A nanobody against a LysR substrate-binding domain

The target was a LysR substrate-binding domain-containing protein from Phyllobacteriaceae.

Target sequence: MVDLIGEHYDVALRVGPLSDSSLIAQKISTQKIVFVASPDFCQKFGTPRSINEIKDCPSVTQVSGEWGRTHQFNHHGATIHFDVPEHLTMNSARAVKNACLTGYGYSLLPDFMVDKDIREGRLVRLLPDLEPVEQPIYAFYAQRRHMPQKMRVFVDFLREAFGS

Starting nanobody, numbered sequentially along the chain: QVQLQESGGGLVQAGGSLRLSCAASERLDDNYVVGWFRQAPGREREFLAQIRWSNGRTYYAESVKDRTTISRDNAKNTVYLEMNNLNADDTGIYFCAALDLLLAGSGILIFYWGQGTQVTVSS

Predicted complex (target, then binder):
């Protein structure tokens, strides 16, 4: 639920294909989910070089996260699925990212959340030879009340906020 | 919880310029996007400009892009809006807003709004 301009609107974000729904949906962006960890993690646990190796490392995940537990990657023309183990779970994406930055474990996070941390060396992308499958991000609106012109203002804002 | 406070509004002559400031109550990290909006009397609030905190990338509404600049000062935790060549249609309340991309990426859309600052353009 979102409080827009002092008014309460039911808006949610979803990743992946649209399902049957009475909600109004607009595509706002795309994302790629990447493996990340801090340099401290790599020093403590080694830098994993494969899906099998990373499964033995501690992970940090969000409880009930909208990003899901199964992620898809392309490798040599094949699609690989990865189910993220739940080692350390946290209640928010901010807590997950902070735990990852401090070296508690690796995580799978959207590229837009970690691009600068990777460029500046606070995080390292792991398993870079696995190419993440690009996924759409939709904004969904509840049909509980009429969605006026006001929502278009925020859709444009959101579309650009997720851009690189 | 982020609180935003706008300043720099007031009366401006047509053809003149405005320069607004938006100060945040706490340090914004790289996961925020800050934008400016305005609302003329009897009209819907409209988007003007946004800046991504992490890299300074800007985006402007088409209607104002050739006379508008958004910028930031990390040290002062402040975002600025400059707009030139004002006319009567620019009269309204100007709001800044912040979006936490980490919450949005988790499916939680929360916008933090300032109280707004009035800009009135006289002929």
């Amino acid at each position: 639920m979102v409080d827009l301009i002092g008014e309460h609107y039911d808006v949610a974000l979803r990743v992946g294909p649209l399902s049957d729904s009475s909600l109004i949906a607009q595509k706002i962006s795309t994302q790629k989910i990447v493996f990340v960890a801090s340099p401290d993690f790599c020093q403590k646990f080694g830098t994993p070089r494969s899906i099998n190796e990373i499964k033995d490392c501690p992970s940090v995940t969000q409880v009930s996260g909208e990003w899901g537990r199964t992620h898809q990657f392309n490798h040599h023309g094949a699609t690989i699925h990865f189910d993220v183990p739940e080692h350390l779970t946290m209640n928010s994406a901010r807590a997950v990212k902070n735990a990852c930055l401090t070296g508690y474990g690796y995580s799978l996070l959207p590229d837009f959340m970690v691009d600068k941390d990777i460029r500046e060396g606070r995080l390292v992308r792991l398993l870079p030879d696995l190419e993440p499958v690009e996924q759409p991000i939709y904004a969904f609106y509840a049909q509980r009340r009429h969605m006026p012109q006001k929502m278009r203002v925020f859709v444009d804002f959101l579309r650009e906020a997720f851009g690189s | 919880q982020v609180q935003l406070q706008e300043s720099g509004g007031g009366l401006v002559q047509a053809g003149g310029s405005l320069r607004l400031s938006c100060a945040a109550s706490e340090r914004l990290d790289d996961n925020y996007v800050v934008g400016w909006f305005r609302q003329a009397p009897g009209r819907e609030r409209e988007f003007l400009a946004q800046i991504r905190w992490s890299n300074g990338r800007t985006y402007y509404a088409e209607s104002v892009k050739d006379r508008t600049t958004i910028s930031r000062d990390n040290a002062k935790n402040t975002v600025y809006l400059e707009m030139n060549n004002l006319n009567a249609d620019d009269t309204g309340i100007y709001f800044c807003a912040a979006l936490d991309l980490l919450l949005a990426g988790s499916g939680i859309l929360i916008f933090y709004w300032g109280q707004g600052t009035q800009v009135t353009v006289s002929s």

All structures and changes in binding described here were computed, not measured.

(1) The first variant changed binder Asp29 to Glu in CDR1, and Gly105 and Gly107 to Pro in CDR3. The starting design, the initial baseline, had no reliable placement on the target, so its contacts were unknown. Predicted affinity fell, and the mutations were dropped. The variant could not be placed either, leaving no contacts to explain the loss.

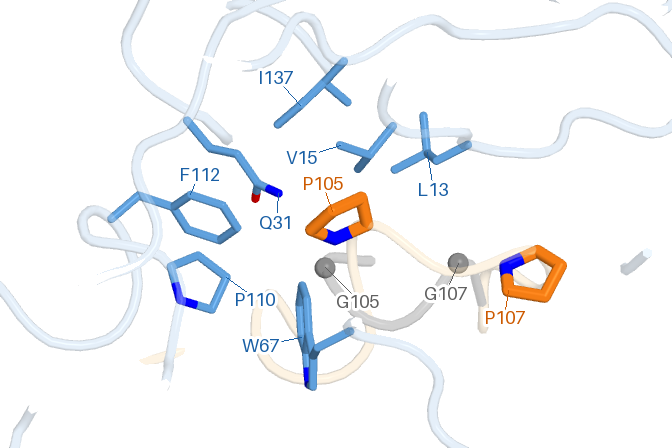
Gly105 to Pro and Gly107 to Pro (old residues gray, new orange), with target residues including Leu13, Val15 and Trp67 (blue). These views use one predicted model apiece and draw its polar contacts as dashes; the discussion ignores those that don't recur across predictions.

(2) Binder Leu102, a CDR3 residue with no assignable partners, was changed to Gly. Predicted binding was essentially unchanged, and leucine stayed. The binding mode remained uncertain.

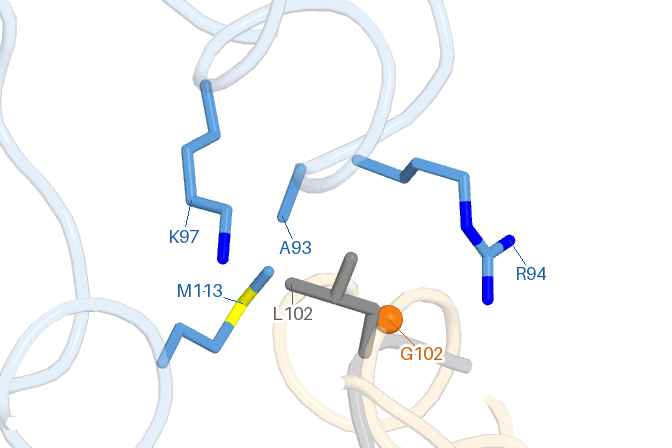
Leu102 to Gly, with target Ala93, Arg94, Lys97 and Met113.

(3) Binder Asp30 to Glu in CDR1 was paired with Phe111 to Leu in CDR3, again at positions without known contacts. The variant was expected to bind about as well as the baseline and was not kept. It too lacked a dependable orientation.

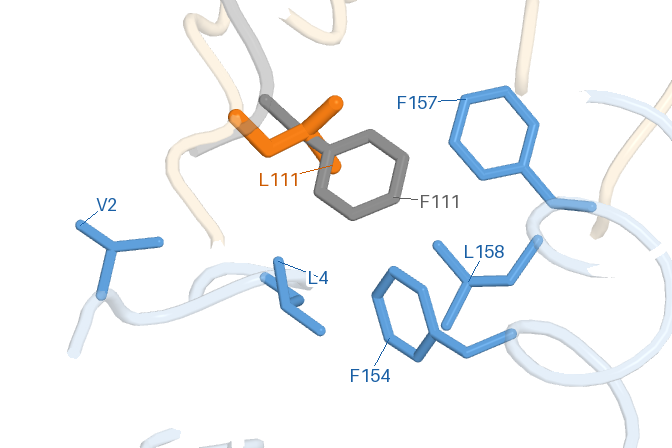
Phe111 to Leu, with target Phe154, Phe157 and Leu158.

(4) Binder Tyr59 to Phe in CDR2 accompanied Leu101 to Arg in CDR3; neither old residue had defined contacts. This variant was predicted to bind more tightly and became the baseline. A credible complex emerged, with Phe59 against target Glu160. Arg101 lay along target Phe112 and Phe162 and hydrogen-bonded to the backbone of Ala161. Arginine may suit this site because its long side chain can cover aromatic rings while reaching a carbonyl, although neither mutation was tested alone here.

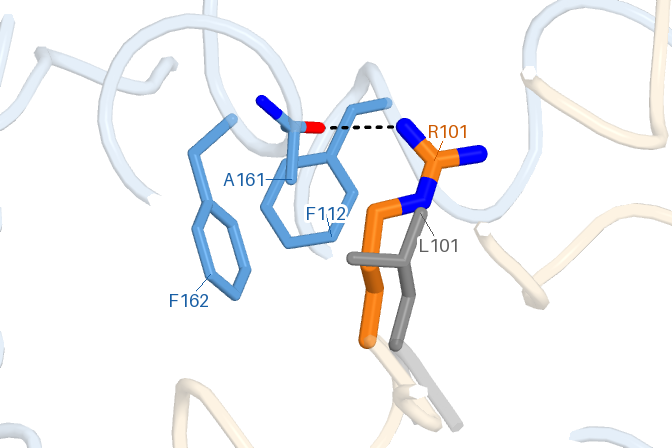
Leu101 to Arg, with target Phe112, Ala161 and Phe162.

(5) Binder Leu109 to Gly removed a CDR3 side chain that rested on target Leu13 and Leu158. Predicted affinity rose sharply, and the mutation was carried forward. Gly109 only grazed target Asp10, Val11 and Ala12. Binder Gln50 and Gly107 lost hydrogen bonds to the target backbone at Ala161 and Leu13, respectively. In exchange, framework Glu44 formed a salt bridge with target Lys150, and both Glu44 and the backbone of binder Arg45 hydrogen-bonded to target Tyr9. The leucine had probably kept the framework from settling against the target.

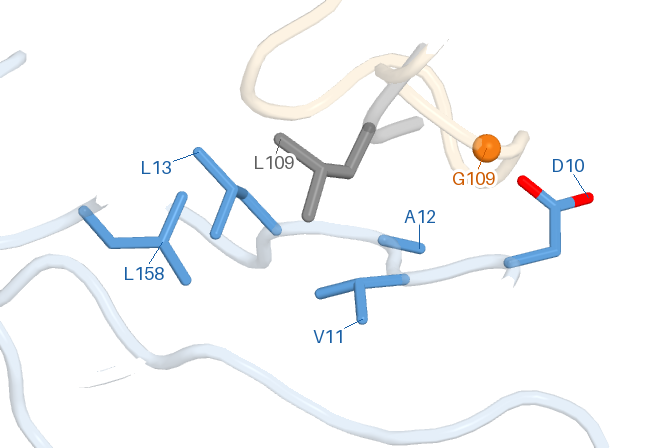
Leu109 to Gly, with target Asp10 through Leu13 and Leu158.

(6) Binder Ile110 to Thr altered a CDR3 residue that touched target Leu13 and paired its backbone with that of target Val11. The variant was expected to be a weaker binder and was set aside. Thr110 held no lasting contact, and binder Gly105, Phe59 and Phe95 lost their respective interactions with target Leu13, Asp156 and Ile5. In this sequence context, the smaller, more polar side chain apparently loosened the loop.

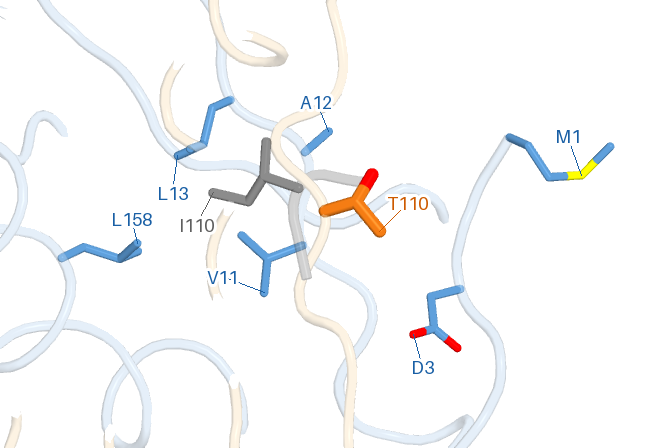
Ile110 to Thr, with target Val11, Ala12, Leu13 and Leu158.

(7) Binder Asp30 to Glu, Gly105 to His and Gly107 to Val were combined. Asp30 had formed a salt bridge with target Lys116, Gly105 had bonded backbone to backbone with target Leu13, and Gly107 had brushed target Ala12, Leu13 and Glu66. The variant was predicted to bind much more weakly and was discarded. The nanobody shifted, losing its framework bonds to target Tyr9 and Lys150. Glu30 paired with target Lys97 but approached the like-charged Asp117, while His105 and Val107 made only glancing contact. Added bulk may have displaced the loop, though the effects were not separable.

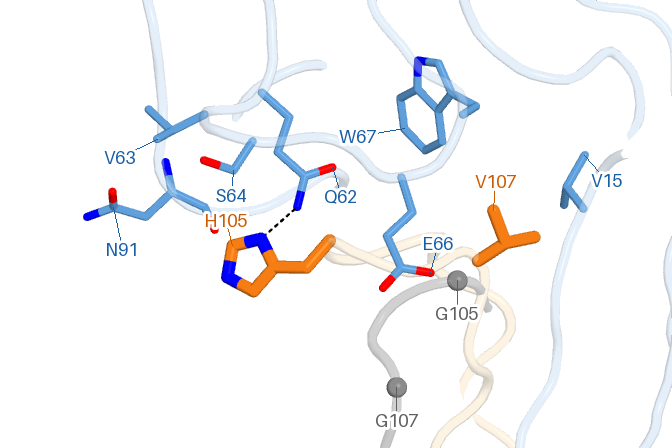
Gly105 to His and Gly107 to Val, with the old binder overlaid on the new pose near target Gln62, Ser64 and Glu66.

(8) This variant changed binder Phe59 to Leu, Arg101 to Phe and, also in CDR3, Ser106 to Gly. Phe59 had contacted target Asp156 and Glu160, Arg101 had engaged target Phe112, Ala161 and Phe162, and Ser106 had skimmed target Leu13 and Glu66. Predicted affinity fell steeply, and the baseline stood. No reliable complex remained. Phenylalanine cannot supply arginine's side-chain hydrogen bond, which is one possible cause.

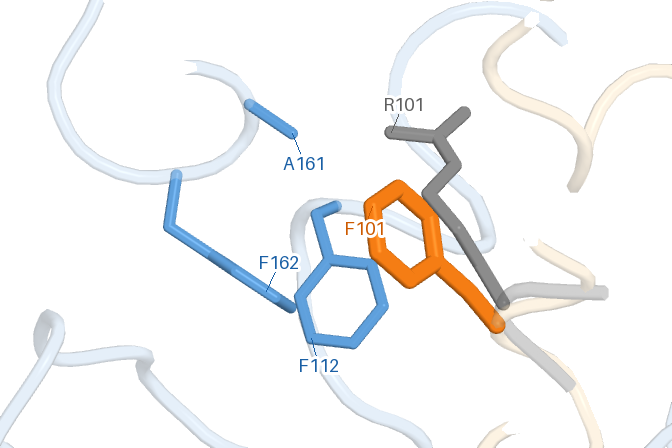
Arg101 to Phe, with target Phe112, Ala161 and Phe162.

(9) Binder Asp30 to Arg replaced the partner of target Lys116, while Gly107 to Ser added a side chain near target Ala12, Leu13 and Glu66. The pair was predicted to diminish binding greatly and was dropped. The nanobody could no longer be placed with confidence. Repulsion between arginine and lysine was a plausible cause, although the serine may have contributed.

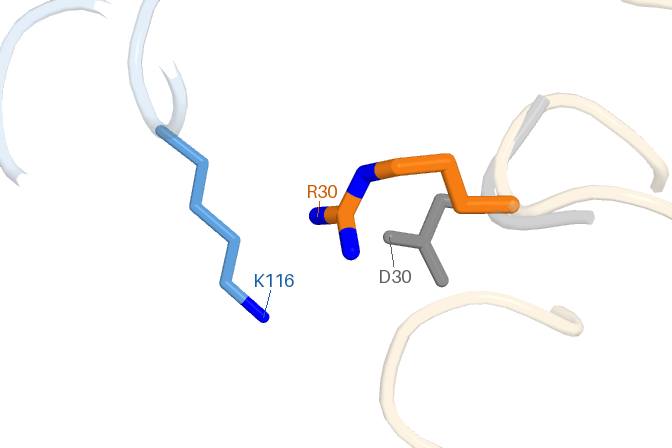
Asp30 to Arg, with target Lys116.

(10) Binder Arg57 to Lys in CDR2 came with two reversions, Phe59 to Tyr and Gly109 to Leu. Arg57 had formed a salt bridge with target Glu160 and hydrogen-bonded to the backbone of Ser164; Phe59 had lain on target Asp156 and Glu160, and Gly109 beside target Asp10 through Ala12. The variant was expected to be a much weaker binder and was rejected. Lys57 kept only the hydrogen bond, and Tyr59 only the Glu160 contact. Leu109 regained target Leu13 and Leu158 as framework contacts with target Tyr9 and Lys150 were lost, again suggesting obstruction by leucine.

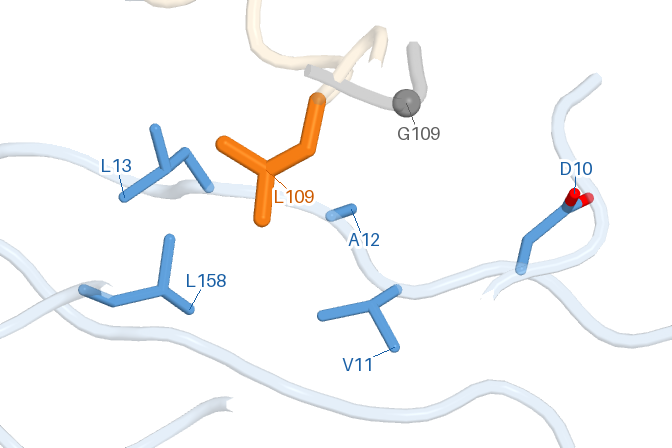
Gly109 to Leu, with target Asp10 through Leu13 and Leu158.

(11) Binder Phe111 to Leu removed a ring nestled among target Val11, Phe154, Phe157 and Leu158. Predicted affinity fell sharply, so phenylalanine stayed. Leu111 reached only Phe157. Binder Gln50 and Ile110 lost hydrogen bonds to the target backbone, and framework Phe95 left target Ile5. Leucine was probably too small to span this hydrophobic patch. Its apparent tolerance in variant 3 may reflect the lack of a settled interface to disturb.

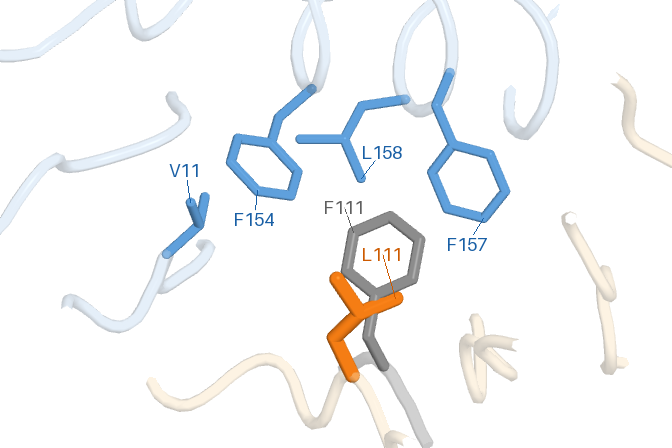
Phe111 to Leu, with target Val11, Phe154, Phe157 and Leu158.

(12) Binder Leu102 to Gly recurred, with the leucine now lying against target Arg94 and Met113. The variant was predicted to bind more weakly and was not kept. Gly102 made a backbone hydrogen bond with Arg94, and binder Gln50 gained one to target Ala161. However, the hydrogen bonds from framework Glu44 and Arg45 to target Tyr9 disappeared, as did the contact of Phe59 with target Asp156. Glycine's flexibility may have become costly once the loop had a defined seat.

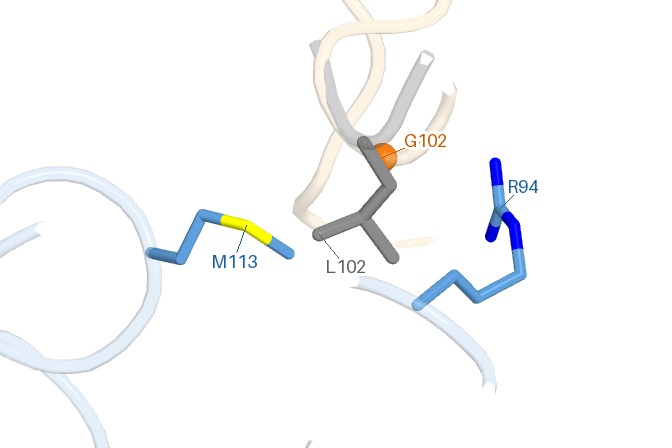
Leu102 to Gly, with target Arg94 and Met113.

(13) Binder Phe59 to Tyr, on its own, restored a hydroxyl to the ring touching target Asp156 and Glu160. Predicted affinity hardly moved, and Phe59 was retained. Tyr59 contacted only Glu160, yet either ring seemed adequate. This pointed indirectly to Arg101 as the source of the gain in variant 4.

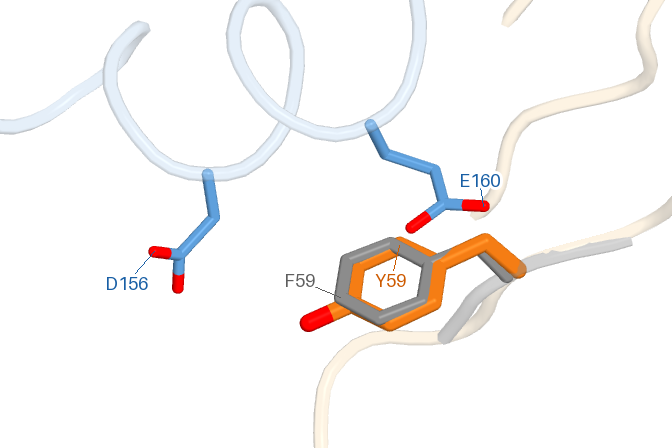
Phe59 to Tyr, with target Asp156 and Glu160.

(14) Binder Ser106 to Arg and Gly109 to Leu enlarged two residues in light contact, the first with target Leu13 and Glu66, the second with target Asp10 through Ala12. The pair was predicted to diminish binding substantially and was discarded. Arg106 leaned on Glu66, and Leu109 returned to target Leu13 and Leu158, but framework Glu44 and Arg45 lost their bonds to target Tyr9 and Lys150. The resemblance to variant 10 implicated the leucine without clearing the arginine.

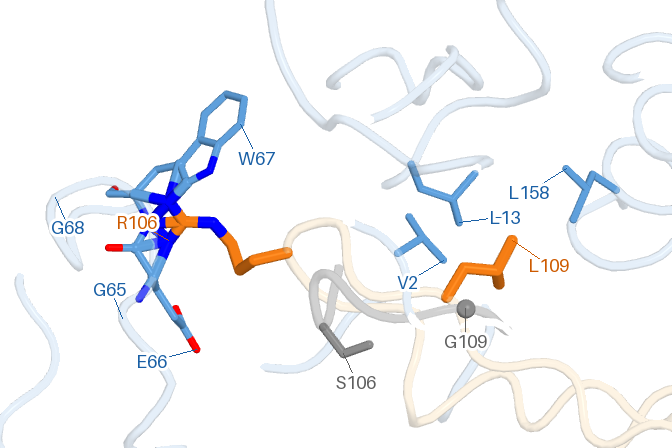
Gly109 to Leu and Ser106 to Arg, with target Leu13, Glu66 and Leu158.

(15) Binder Gln50 to Trp and Arg52 to Asn both lay in CDR2. Gln50 had touched target Phe157 and Glu160 and hydrogen-bonded to the Phe157 backbone; Arg52 had bonded to the backbone of target Glu160 and Gly163. The variant was expected to be a far weaker binder, and the baseline was unchanged. No trustworthy complex was obtained. Tryptophan may have crowded the target helix, and asparagine may have been too short to reach its carbonyls.

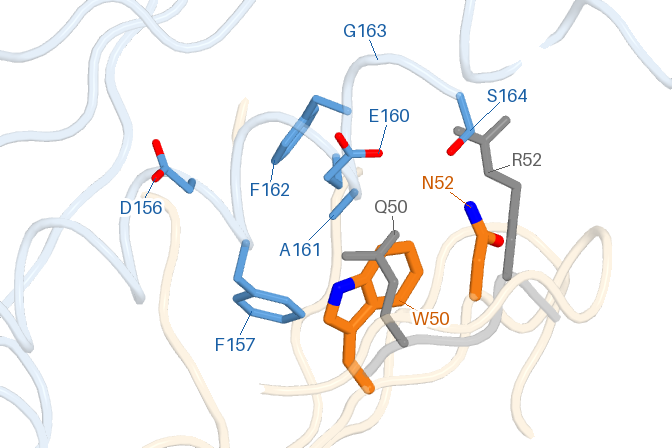
Gln50 to Trp and Arg52 to Asn, with target Phe157, Glu160 and Gly163.

(16) Binder Val33 to Ser in CDR1 joined Gly105 to Pro and Phe111 to Leu. Val33 had touched target Phe157 and Ala161, Gly105 had bonded to target Leu13, and Phe111 had covered the hydrophobic patch. Predicted affinity fell greatly, and none was kept. In a shifted complex, Ser33 touched only Ala161, Pro105 met target Ser64, and Leu111 held only Phe157. Salt bridges to target Lys150 and Glu160 were lost. Leu111 alone could account for a large decline, though proline's inability to donate a backbone hydrogen bond may have added to it.

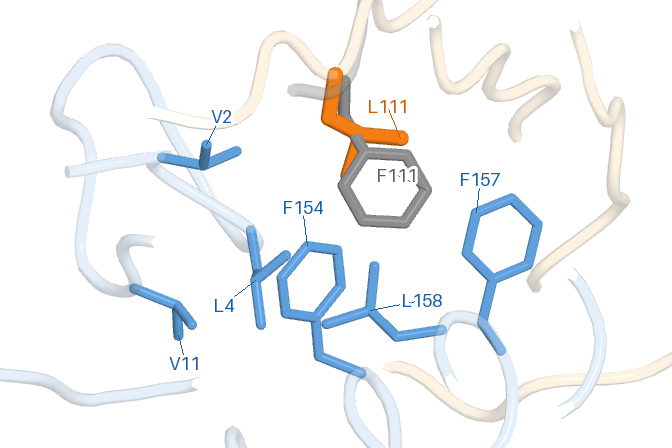
Phe111 to Leu, with target Val2, Leu4, Val11, Phe154, Phe157 and Leu158.

(17) Binder Asn55 to Asp in CDR2 was combined with Leu102 to Ala and Ile110 to Thr. Asn55 had no persistent contact, Leu102 had rested on target Arg94 and Met113, and Ile110 had engaged target Val11 and Leu13. The combination was predicted to boost binding and became the baseline. Asp55 remained unengaged, Ala102 lightly touched target Ala93, Arg94 and Met113, and binder Gln50 lost its hydrogen bond to target Phe157. Unlike in variant 6, Thr110 preserved isoleucine's interactions, suggesting that its effect depended on context. The contacts did not explain the gain.

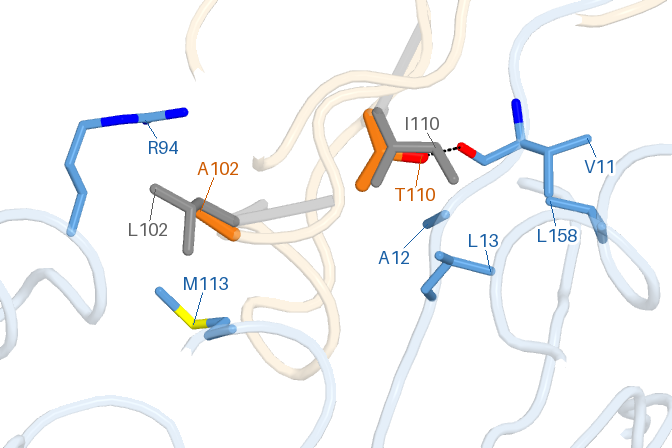
Ile110 to Thr and Leu102 to Ala, with target Val11, Leu13, Arg94 and Met113.

Variant 17 was the best design overall and was predicted to bind far more tightly than the start. It carried Asn55 to Asp, Tyr59 to Phe, Leu101 to Arg, Leu102 to Ala, Leu109 to Gly and Ile110 to Thr.

Final sequence: QVQLQESGGGLVQAGGSLRLSCAASERLDDNYVVGWFRQAPGREREFLAQIRWSDGRTFYAESVKDRTTISRDNAKNTVYLEMNNLNADDTGIYFCAALDRALAGSGIGTFYWGQGTQVTVSS

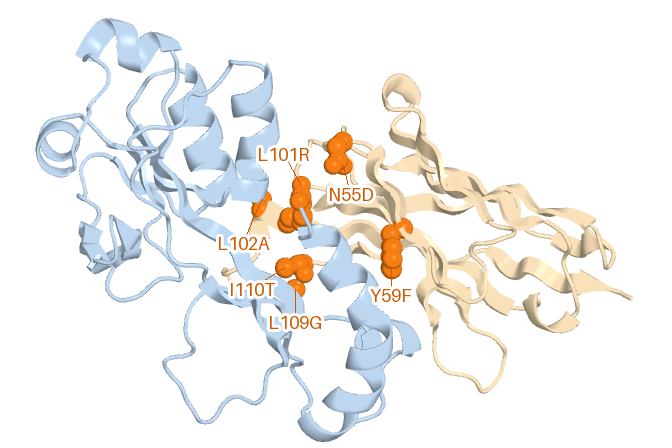
The final complex, with the target pale blue, the binder pale orange and side chains that differ from the start as orange spheres.

The predictions favored a binder that covered target Phe154, Phe157 and Leu158 with hydrophobic side chains, notably Phe111, supported by Val33, Phe37, Phe47, Leu99 and Trp113. They favored glycine at binder position 109, which apparently let Glu44 and Arg45 reach target Tyr9 and Lys150, and backbone pairing from binder positions 105, 107 and 110 to target Leu13 and Val11. Long hydrogen-bond donors, binder Arg52, Arg57 and Arg101, suited the target's C-terminal backbone, while binder Asp30 complemented target Lys116. Binder position 59 accepted Phe or Tyr. Once the interface had formed, the predictions disfavored leucine at 109 or 111, glycine at 102 and threonine at 110 alone, as well as combinations that replaced binder Asp30, Gly105, Gly107 or the Gln50 and Arg52 pair.